Scientist: The target, a response regulator from Pedobacter, has a surface that mixes charged, polar and greasy side chains. How does a nanobody cover the greasy ones without burying charges unpaired?

The target sequence is MNKRILTIEDDPDILAILEIVFQEEGFEFISNSKGMTADEITLVHPDLVLLDVRIFGFEKTGAQICKELKQNAETRNLPIILLSAEQNLAQLAEACGADHYINKPFDIDDVVKVVNQFAS

The starting nanobody is QVQLVESGGGLVQSGDSLRLSCTASGRTDDIEDMGWYRQAPGKRRELVADISIGGDTIYADSVKGRFTISRDNTKDTVYLQMNSLKPEDTAVYYCNAFAKEPAEFYWGKGTQVTVSS

In silico complex, binder last:
Amino acid sequence: MNKRILTIEDDPDILAILEIVFQEEGFEFISNSKGMTADEITLVHPDLVLLDVRIFGFEKTGAQICKELKQNAETRNLPIILLSAEQNLAQLAEACGADHYINKPFDIDDVVKVVNQFAS
Amino acid sequence: QVQLVESGGGLVQSGDSLRLSCTASGRTDDIEDMGWYRQAPGKRRELVADISIGGDTIYADSVKGRFTISRDNTKDTVYLQMNSLKPEDTAVYYCNAFAKEPAEFYWGKGTQVTVSS
């Protein structure tokens, strides 16, 4: 019934804000602050993934994780939105097959708009 | 910052083998993934095979069992052994590398592989 948004982000302030906002929009909020493999993400069965490029302590960047998800038949159609401060985020998103990207710092209203667009 | 040079493409018969190689030069210390994509006329570029610095591999379903990716980290070189080639494997094959710092994908200029029936 409720769409499940998985957010992979190591900043606890961002996670706290997004939890409030997505719950207000009627989403199920699932978060991870340590990083997840593509297989682990698949087991969550999300309807959309918000994915930071830089994940402290994790072996892969979000661009690499996104590439892996888009190459797997089970997850190829999973909406993936990159959320990052990287200067080359647009090029990373295009290269890894992300459905959209949002630069940090971001406007909360913009994040909600994008998530509603891709999770519906 | 990173340059990728492919070699090994050519014209072969159905059932033949080819080996592609790609060497990275420049700022190669941060390269994590290397791999191969291909683009046939009128089609989107698609992943063929990818190999991480740790040796983990991913293959497109259409090439599993026929193609093998391998990597020599001491030479910053990735290889694609292509066996049992089919006409549908005809494409320009592009070397790809992902570097983590700064996070960026690099592409080679491509090498043509043509498989006649």
């Amino acid at each position: 019934m409720n769409k499940r948004i998985l957010t992979i982000e190591d900043d606890p302030d961002i996670l706290a804000i997004l939890e409030i906002v997505f719950q207000e929009e009627g989403f199920e909020f699932i978060s991870n602050s340590k990083g997840m493999t593509a297989d682990e993400i698949t087991l969550v069965h999300p309807d959309l993934v918000l994915l930071d490029v830089r994940i402290f302590g994790f072996e892969k960047t979000g661009a690499q994780i996104c590439k892996e998800l888009k190459q797997n038949a089970e997850t190829r159609n999973l909406p993936i939105i990159l959320l990052s401060a990287e200067q080359n985020l647009a090029q990373l998103a295009e290269a890894c097959g992300a459905d959209h990207y949002i630069n940090k710092p971001f406007d909360i209203d913009d994040v909600v708009k994008v998530v509603n667009q891709f999770a519906s | 910052q990173v340059q990728l040079v492919e070699s090994g493409g050519g014209l072969v018969q159905s059932g033949d083998s080819l080996r592609l190689s790609c060497t990275a030069s420049g700022r190669t210390d941060d390269i994590e993934d290397m791999g191969w994509y291909r683009q046939a006329p009128g089609k989107r570029r698609e992943l063929v095979a990818d190999i991480s610095i740790g040796g983990d591999t991913i293959y497109a379903d259409s090439v599993k069992g026929r193609f093998t990716i391998s990597r020599d980290n001491t030479k910053d070189t990735v290889y694609l052994q292509m066996n049992s080639l089919k006409p549908e494997d005809t494409a320009v094959y592009y070397c790809n590398a992902f570097a983590k710092e700064p996070a960026e994908f690099y592409w080679g200029k491509g090498t043509q592989v043509t498989v006649s029936s």

Colleague: The starting design finds no reliable pose on it. All structures and binding outcomes here are computed, not measured. Numbering runs sequentially along each chain, not by an antibody scheme.

Scientist: If I58L+A103V were made, would binding suffer?

Colleague: No, predicted binding improves, and a pose emerges. In CDR2, L58 lies against the target's E68 and Q71. In CDR3, V103 nestles among the target's V53, R54, E86 and L92, where its extra carbons plausibly fill space alanine cannot. Both replacements carry forward, sharing the credit.

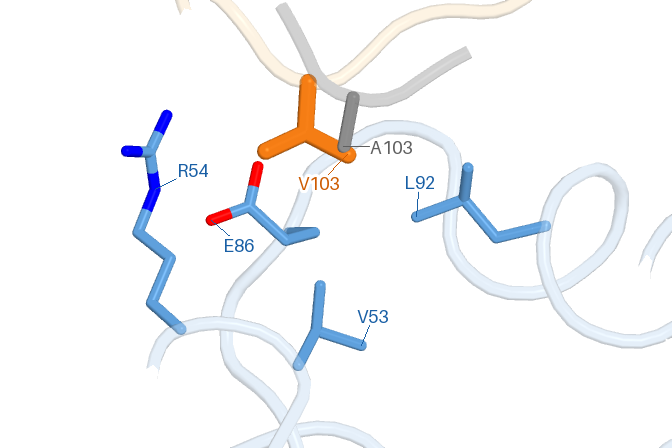
A103V beside the target's V53, R54, E86 and L92, with the old side chain gray, the new orange and target residues blue. Only one of the repeated predictions is pictured each time, with dashes for its possible hydrogen bonds; the discussion ignores those that don't recur across predictions.

Scientist: Might P102T+F105L be expected to bind more poorly?

Colleague: Yes, poorer binding is expected. In CDR3, P102 grazes the target's R54 and F105 rests on its L92 and A95. The variant has no dependable pose to show which replacement hurts, and neither is kept.

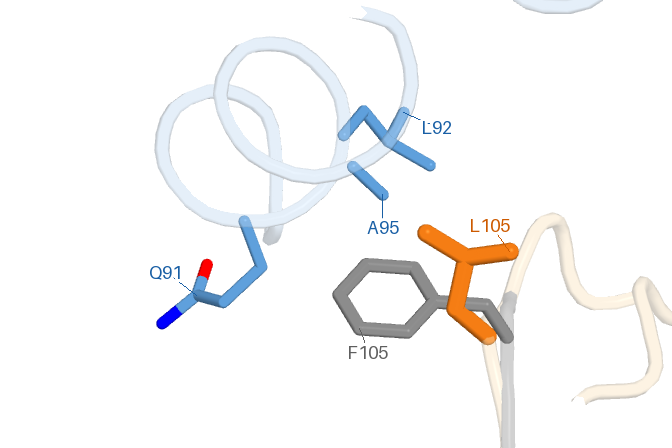
F105L laid onto the earlier pose, near the target's Q91, L92 and A95.

Scientist: Is E32D+L58N+F105R harmful or helpful?

Colleague: Very harmful in the prediction, with no settled pose. E32, in CDR1, only brushes the target's Q64, but L58 and F105 provide nonpolar packing. Polar asparagine and charged arginine probably suit those spots poorly. The best design so far stands.

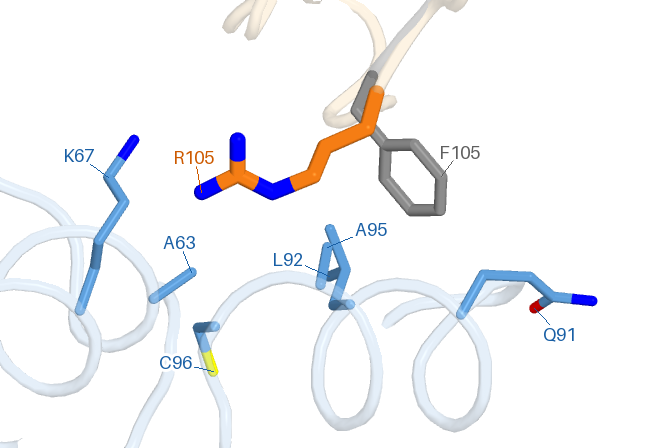
F105R laid onto the earlier pose, near the target's K67, Q91, L92 and A95.

Scientist: Does F98M+A99G+F105L tend to improve or spoil binding?

Colleague: It tends to improve modelled binding, and all three CDR3 replacements stay. F98 touches the target's A63 and Q64, whereas M98 touches A63 and L92. Position 99 has no steady contact either way. L105 keeps the target's L92 and A95 and adds Q91, so leucine's effect seems to depend on its company. The binder's Y37 also meets A95, while its K100 leaves the target's T61 and hydrogen-bonds to the backbone of target F58.

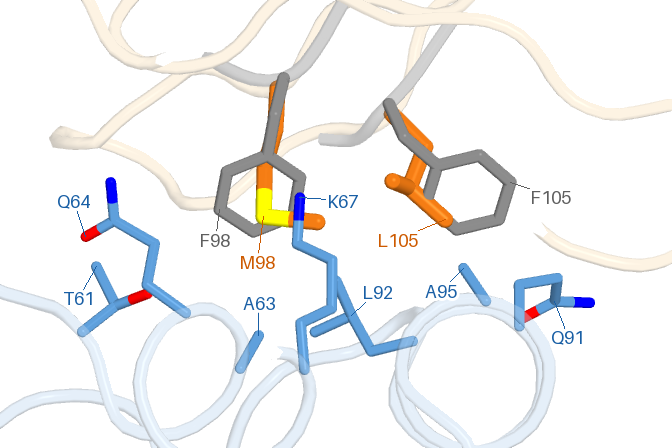
F98M and F105L with the target's A63, Q64, Q91, L92 and A95.

Scientist: How would you tag E32D+P102T: better, worse or tie?

Colleague: Better, as predicted, so this becomes the best design so far. The shorter D32 turns a glancing touch on the target's Q64 into a hydrogen bond. The backbones of T102 and neighboring E101 now hydrogen-bond to the target's R54, perhaps because removing proline frees the loop. K100 adds packing on the target's E59 and K60. Both replacements featured in losing designs, so context seems to matter again.

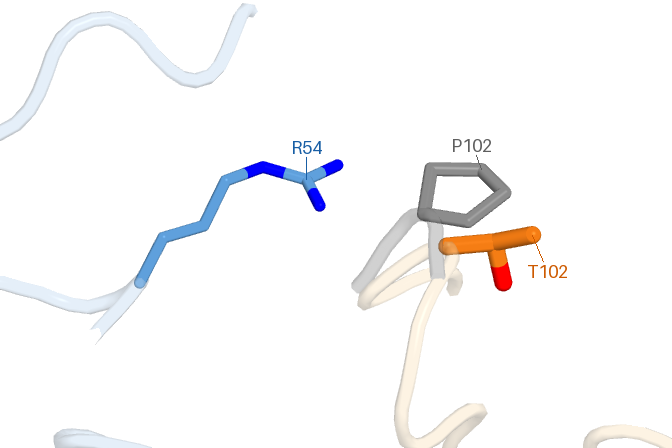
P102T beside the target's R54.

Scientist: If E104V+L105I were made, would binding suffer?

Colleague: Yes, predicted binding suffers, and neither is kept. Position 104 just skims the target's N88 either way. I105 holds the target's Q91 and L92 but loses A95, possibly because it branches closer to the backbone than leucine. K100 also loses the target's K60, though it gains a hydrogen bond to E59's backbone.

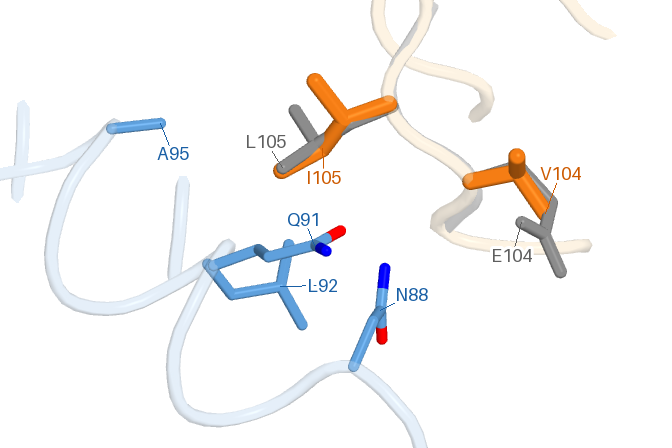
E104V and L105I near the target's N88, Q91, L92 and A95.

Scientist: Might D32S+T102F be expected to bind more poorly?

Colleague: Yes, much poorer binding is expected, with no trustworthy pose. Serine may be too short to replace D32's bond to the target's Q64, or a bulky ring may disturb the backbone bond from position 102 to the target's R54. Both are dropped.

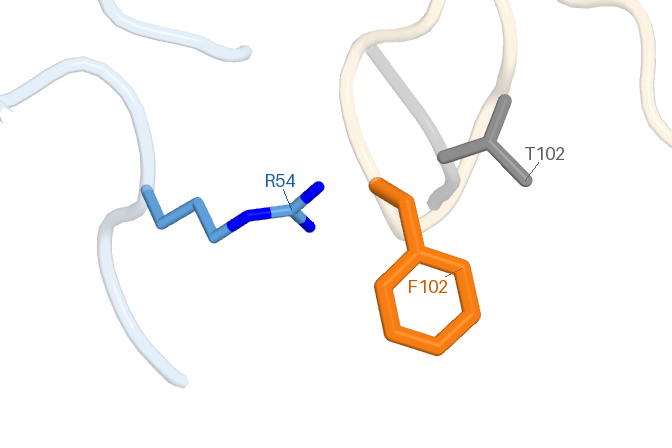
T102F beside the target's R54.

Scientist: Is D50A+L58Y harmful or helpful?

Colleague: Strongly harmful in the model, which loses its pose, so neither stays. D50, in CDR2, forms a salt bridge with the target's K67, which alanine cannot do. Tyrosine may also crowd the spot where L58 meets the target's K67, E68 and Q71.

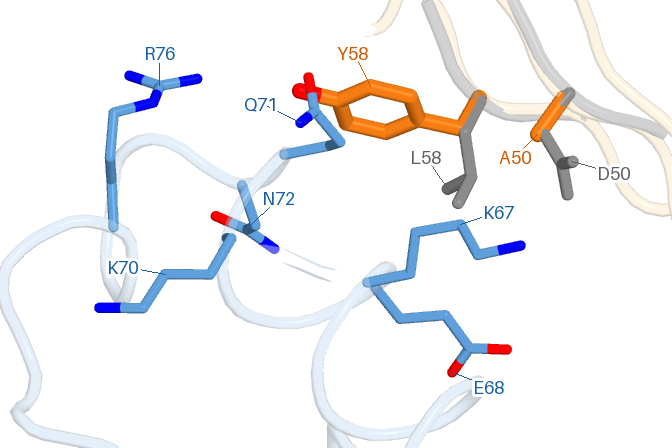
D50A and L58Y laid onto the earlier pose, near the target's K67, E68 and Q71.

Scientist: Does L58V+K100L improve or spoil binding?

Colleague: It badly spoils predicted binding and leaves the pose uncertain. Valine may fall short of the helix that L58 touches. K100 packs along the target's E59 and K60 and bonds to its F58 backbone, and leucine's side chain cannot donate a hydrogen bond. Both are discarded.

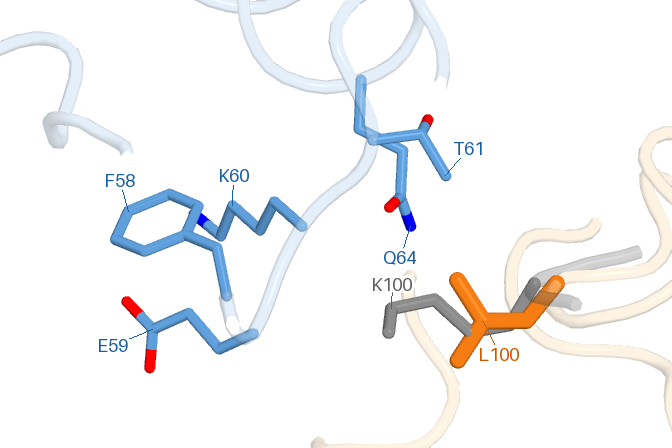
K100L laid onto the earlier pose, near the target's F58, E59 and K60.

Scientist: Better, worse or tie for D50Y+Y59P+L105F?

Colleague: Far worse by prediction, and the binder docks differently. Y50 lies on the target's F56 instead of pairing with K67. The binder's position 59 loses its faint touch on target Q71. F105 sits on the target's E59, K60 and T61, away from leucine's patch. Losing the salt bridge may permit the shift, but nothing isolates that. None is retained.

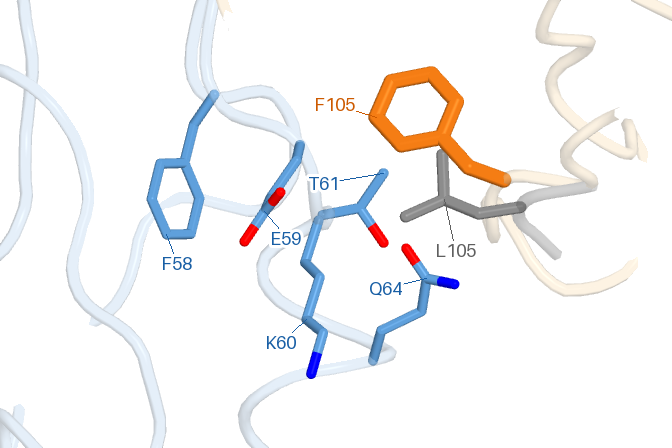
L105F with the old binder laid onto the new pose, near the target's E59, K60 and T61.

Scientist: If D32H+V103Q were made, would binding suffer?

Colleague: Yes, predicted binding suffers greatly, although many contacts survive. H32 still hydrogen-bonds to the target's Q64. Q103 keeps valine's contacts with the target's V53, R54 and N88, but exchanges L92 for T61 and E86. T102 loses its bond to R54, and K100 its packing on target K60. A polar amide may suit valine's partly greasy niche poorly, though these contacts hardly explain so large a drop. Neither stays.

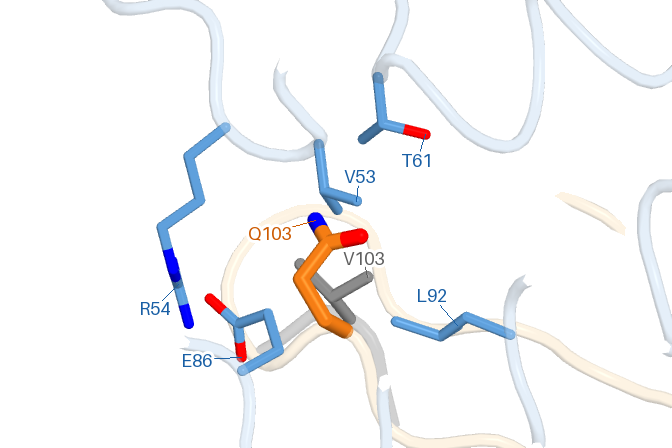
V103Q among the target's V53, R54, T61, E86 and L92.

Scientist: Might D56S+M98F be expected to bind more poorly?

Colleague: No, it should bind better in the model, and both carry forward. In CDR2, D56 brushes the target's K60, while serine makes no lasting contact. The restored F98 leaves methionine's partners, A63 and L92, for the target's T61 and Q64, perhaps offering them a broader face. V103 gains the target's E86. K100 loses target K60 and moves its hydrogen bond from the F58 backbone to that of E59.

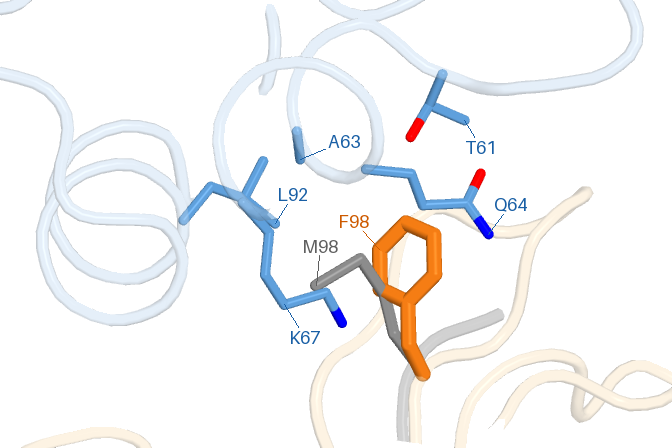
M98F among the target's T61, A63, Q64 and L92.

Scientist: Is D33W+K100E harmful or helpful?

Colleague: Very harmful, the prediction says, with no clear pose. D33, in CDR1, hydrogen-bonds to the target's Q64 and forms a salt bridge with its K67. Tryptophan removes that charge, while E100 puts an acid near the target's acidic E59. Both are set aside.

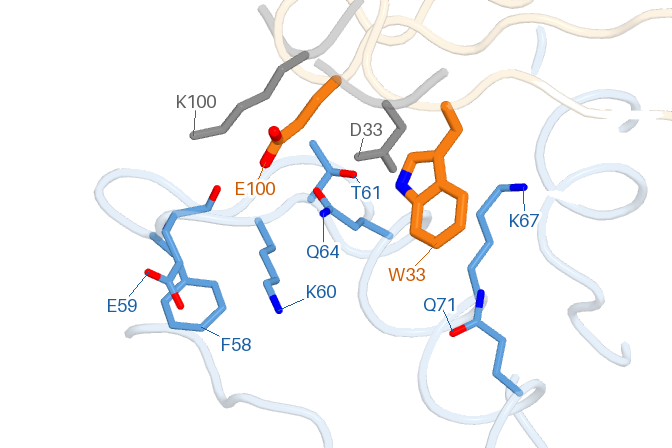
D33W and K100E near the target's E59, K60, Q64 and K67.

Scientist: Does D33N+F98A improve or spoil binding?

Colleague: It severely spoils modelled binding, leaving no firm pose. Asparagine has aspartate's shape but no charge for the target's K67, and alanine removes the ring covering the target's T61 and Q64. Either could be responsible, and neither stays.

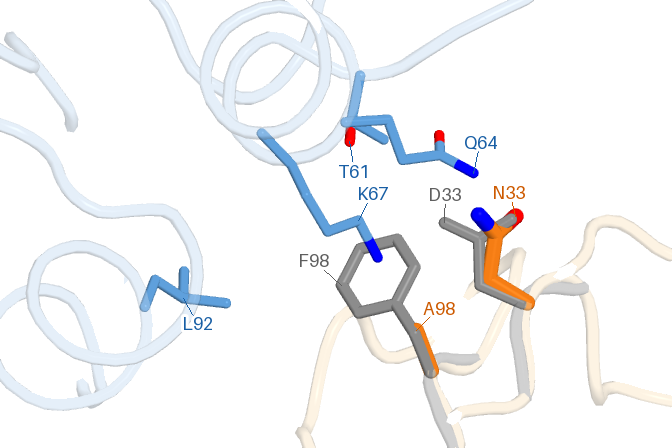
D33N and F98A laid onto the earlier pose, near the target's T61, Q64 and K67.

Scientist: Which tag fits D33Y+Y59S: better, worse or tie?

Colleague: Far worse, as computed, with no reliable pose, so both are dropped. The binder's Y59 only grazes the target's Q71, making D33's lost salt bridge the likelier cause. Every replacement of D33 fares badly, though always alongside another change.

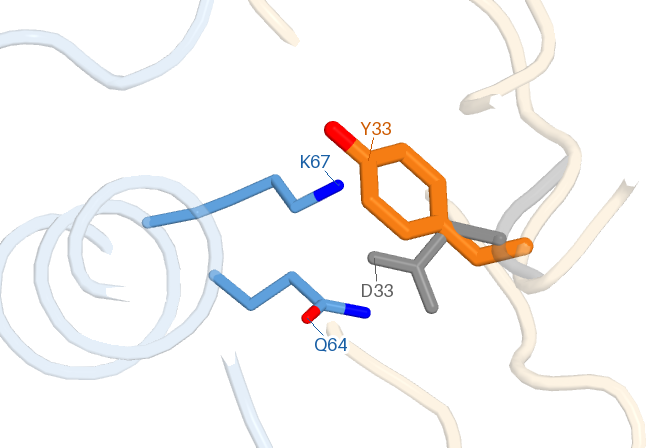
D33Y laid onto the earlier pose, near the target's Q64 and K67.

Scientist: If F98S+K100G were made, would binding suffer?

Colleague: Yes, predicted binding suffers heavily, and no pose is convincing. Serine cannot cover the target's T61 and Q64 as F98 does. Glycine removes the lysine side chain near the target's E59 and may loosen CDR3. Neither is kept.

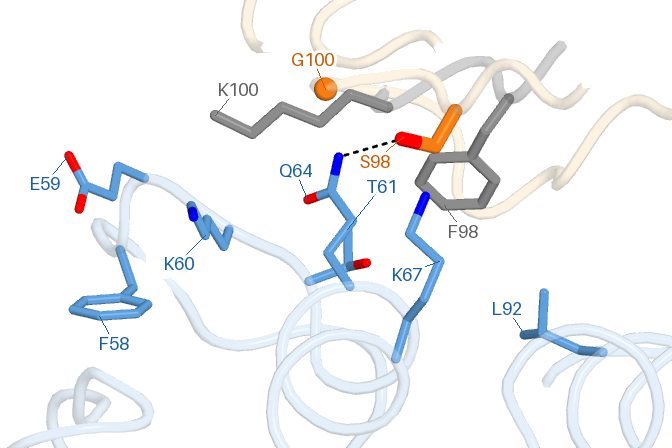
F98S and K100G near the target's E59, T61 and Q64.

Scientist: Which design is best overall?

Colleague: The one completed by D56S+M98F, with a confident modelled interface and far better predicted binding than the start. Altogether it carries E32D+D56S+I58L+A99G+P102T+A103V+F105L.

Its sequence is QVQLVESGGGLVQSGDSLRLSCTASGRTDDIDDMGWYRQAPGKRRELVADISIGGSTLYADSVKGRFTISRDNTKDTVYLQMNSLKPEDTAVYYCNAFGKETVELYWGKGTQVTVSS

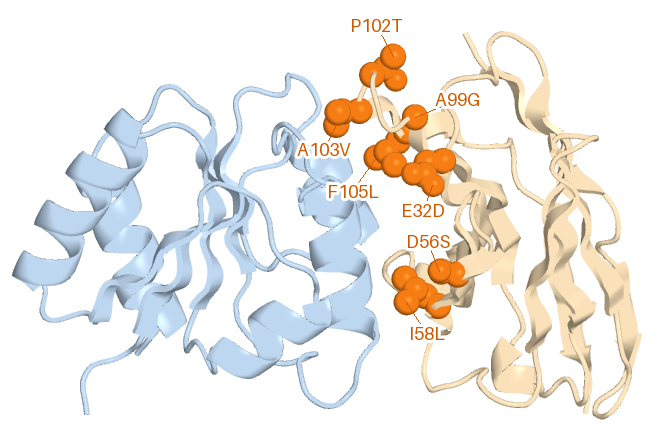
The final complex, with the target pale blue, the binder pale orange and side chains that differ from the start as orange spheres.

Scientist: What does this target want from a binder?

Colleague: The predictions favor acids facing its Q64 and K67: D32 and D33 hydrogen-bond to the former, and D33 and D50 pair with the latter. They favor nonpolar packing around them, with L58 on the target's K67 and E68, F98 on its T61 and Q64, V103 by its V53 and L92, and L105 on its Q91, L92 and A95. CDR3 also supplies hydrogen bonds, from K100 to the target's E59 backbone and from its own backbone to the target's R54 and N88.

The unchanged framework contributes too: Y37 meets the target's A95, L47 lies on its K67 and Q71, and R45 and D61 form salt bridges with its E94 and R76.

With the caution that every replacement comes in company, the predictions argue against removing the acids at binder positions 32, 33 and 50, replacing K100, putting a small residue at 98, or placing polar side chains at 58, 103 and 105.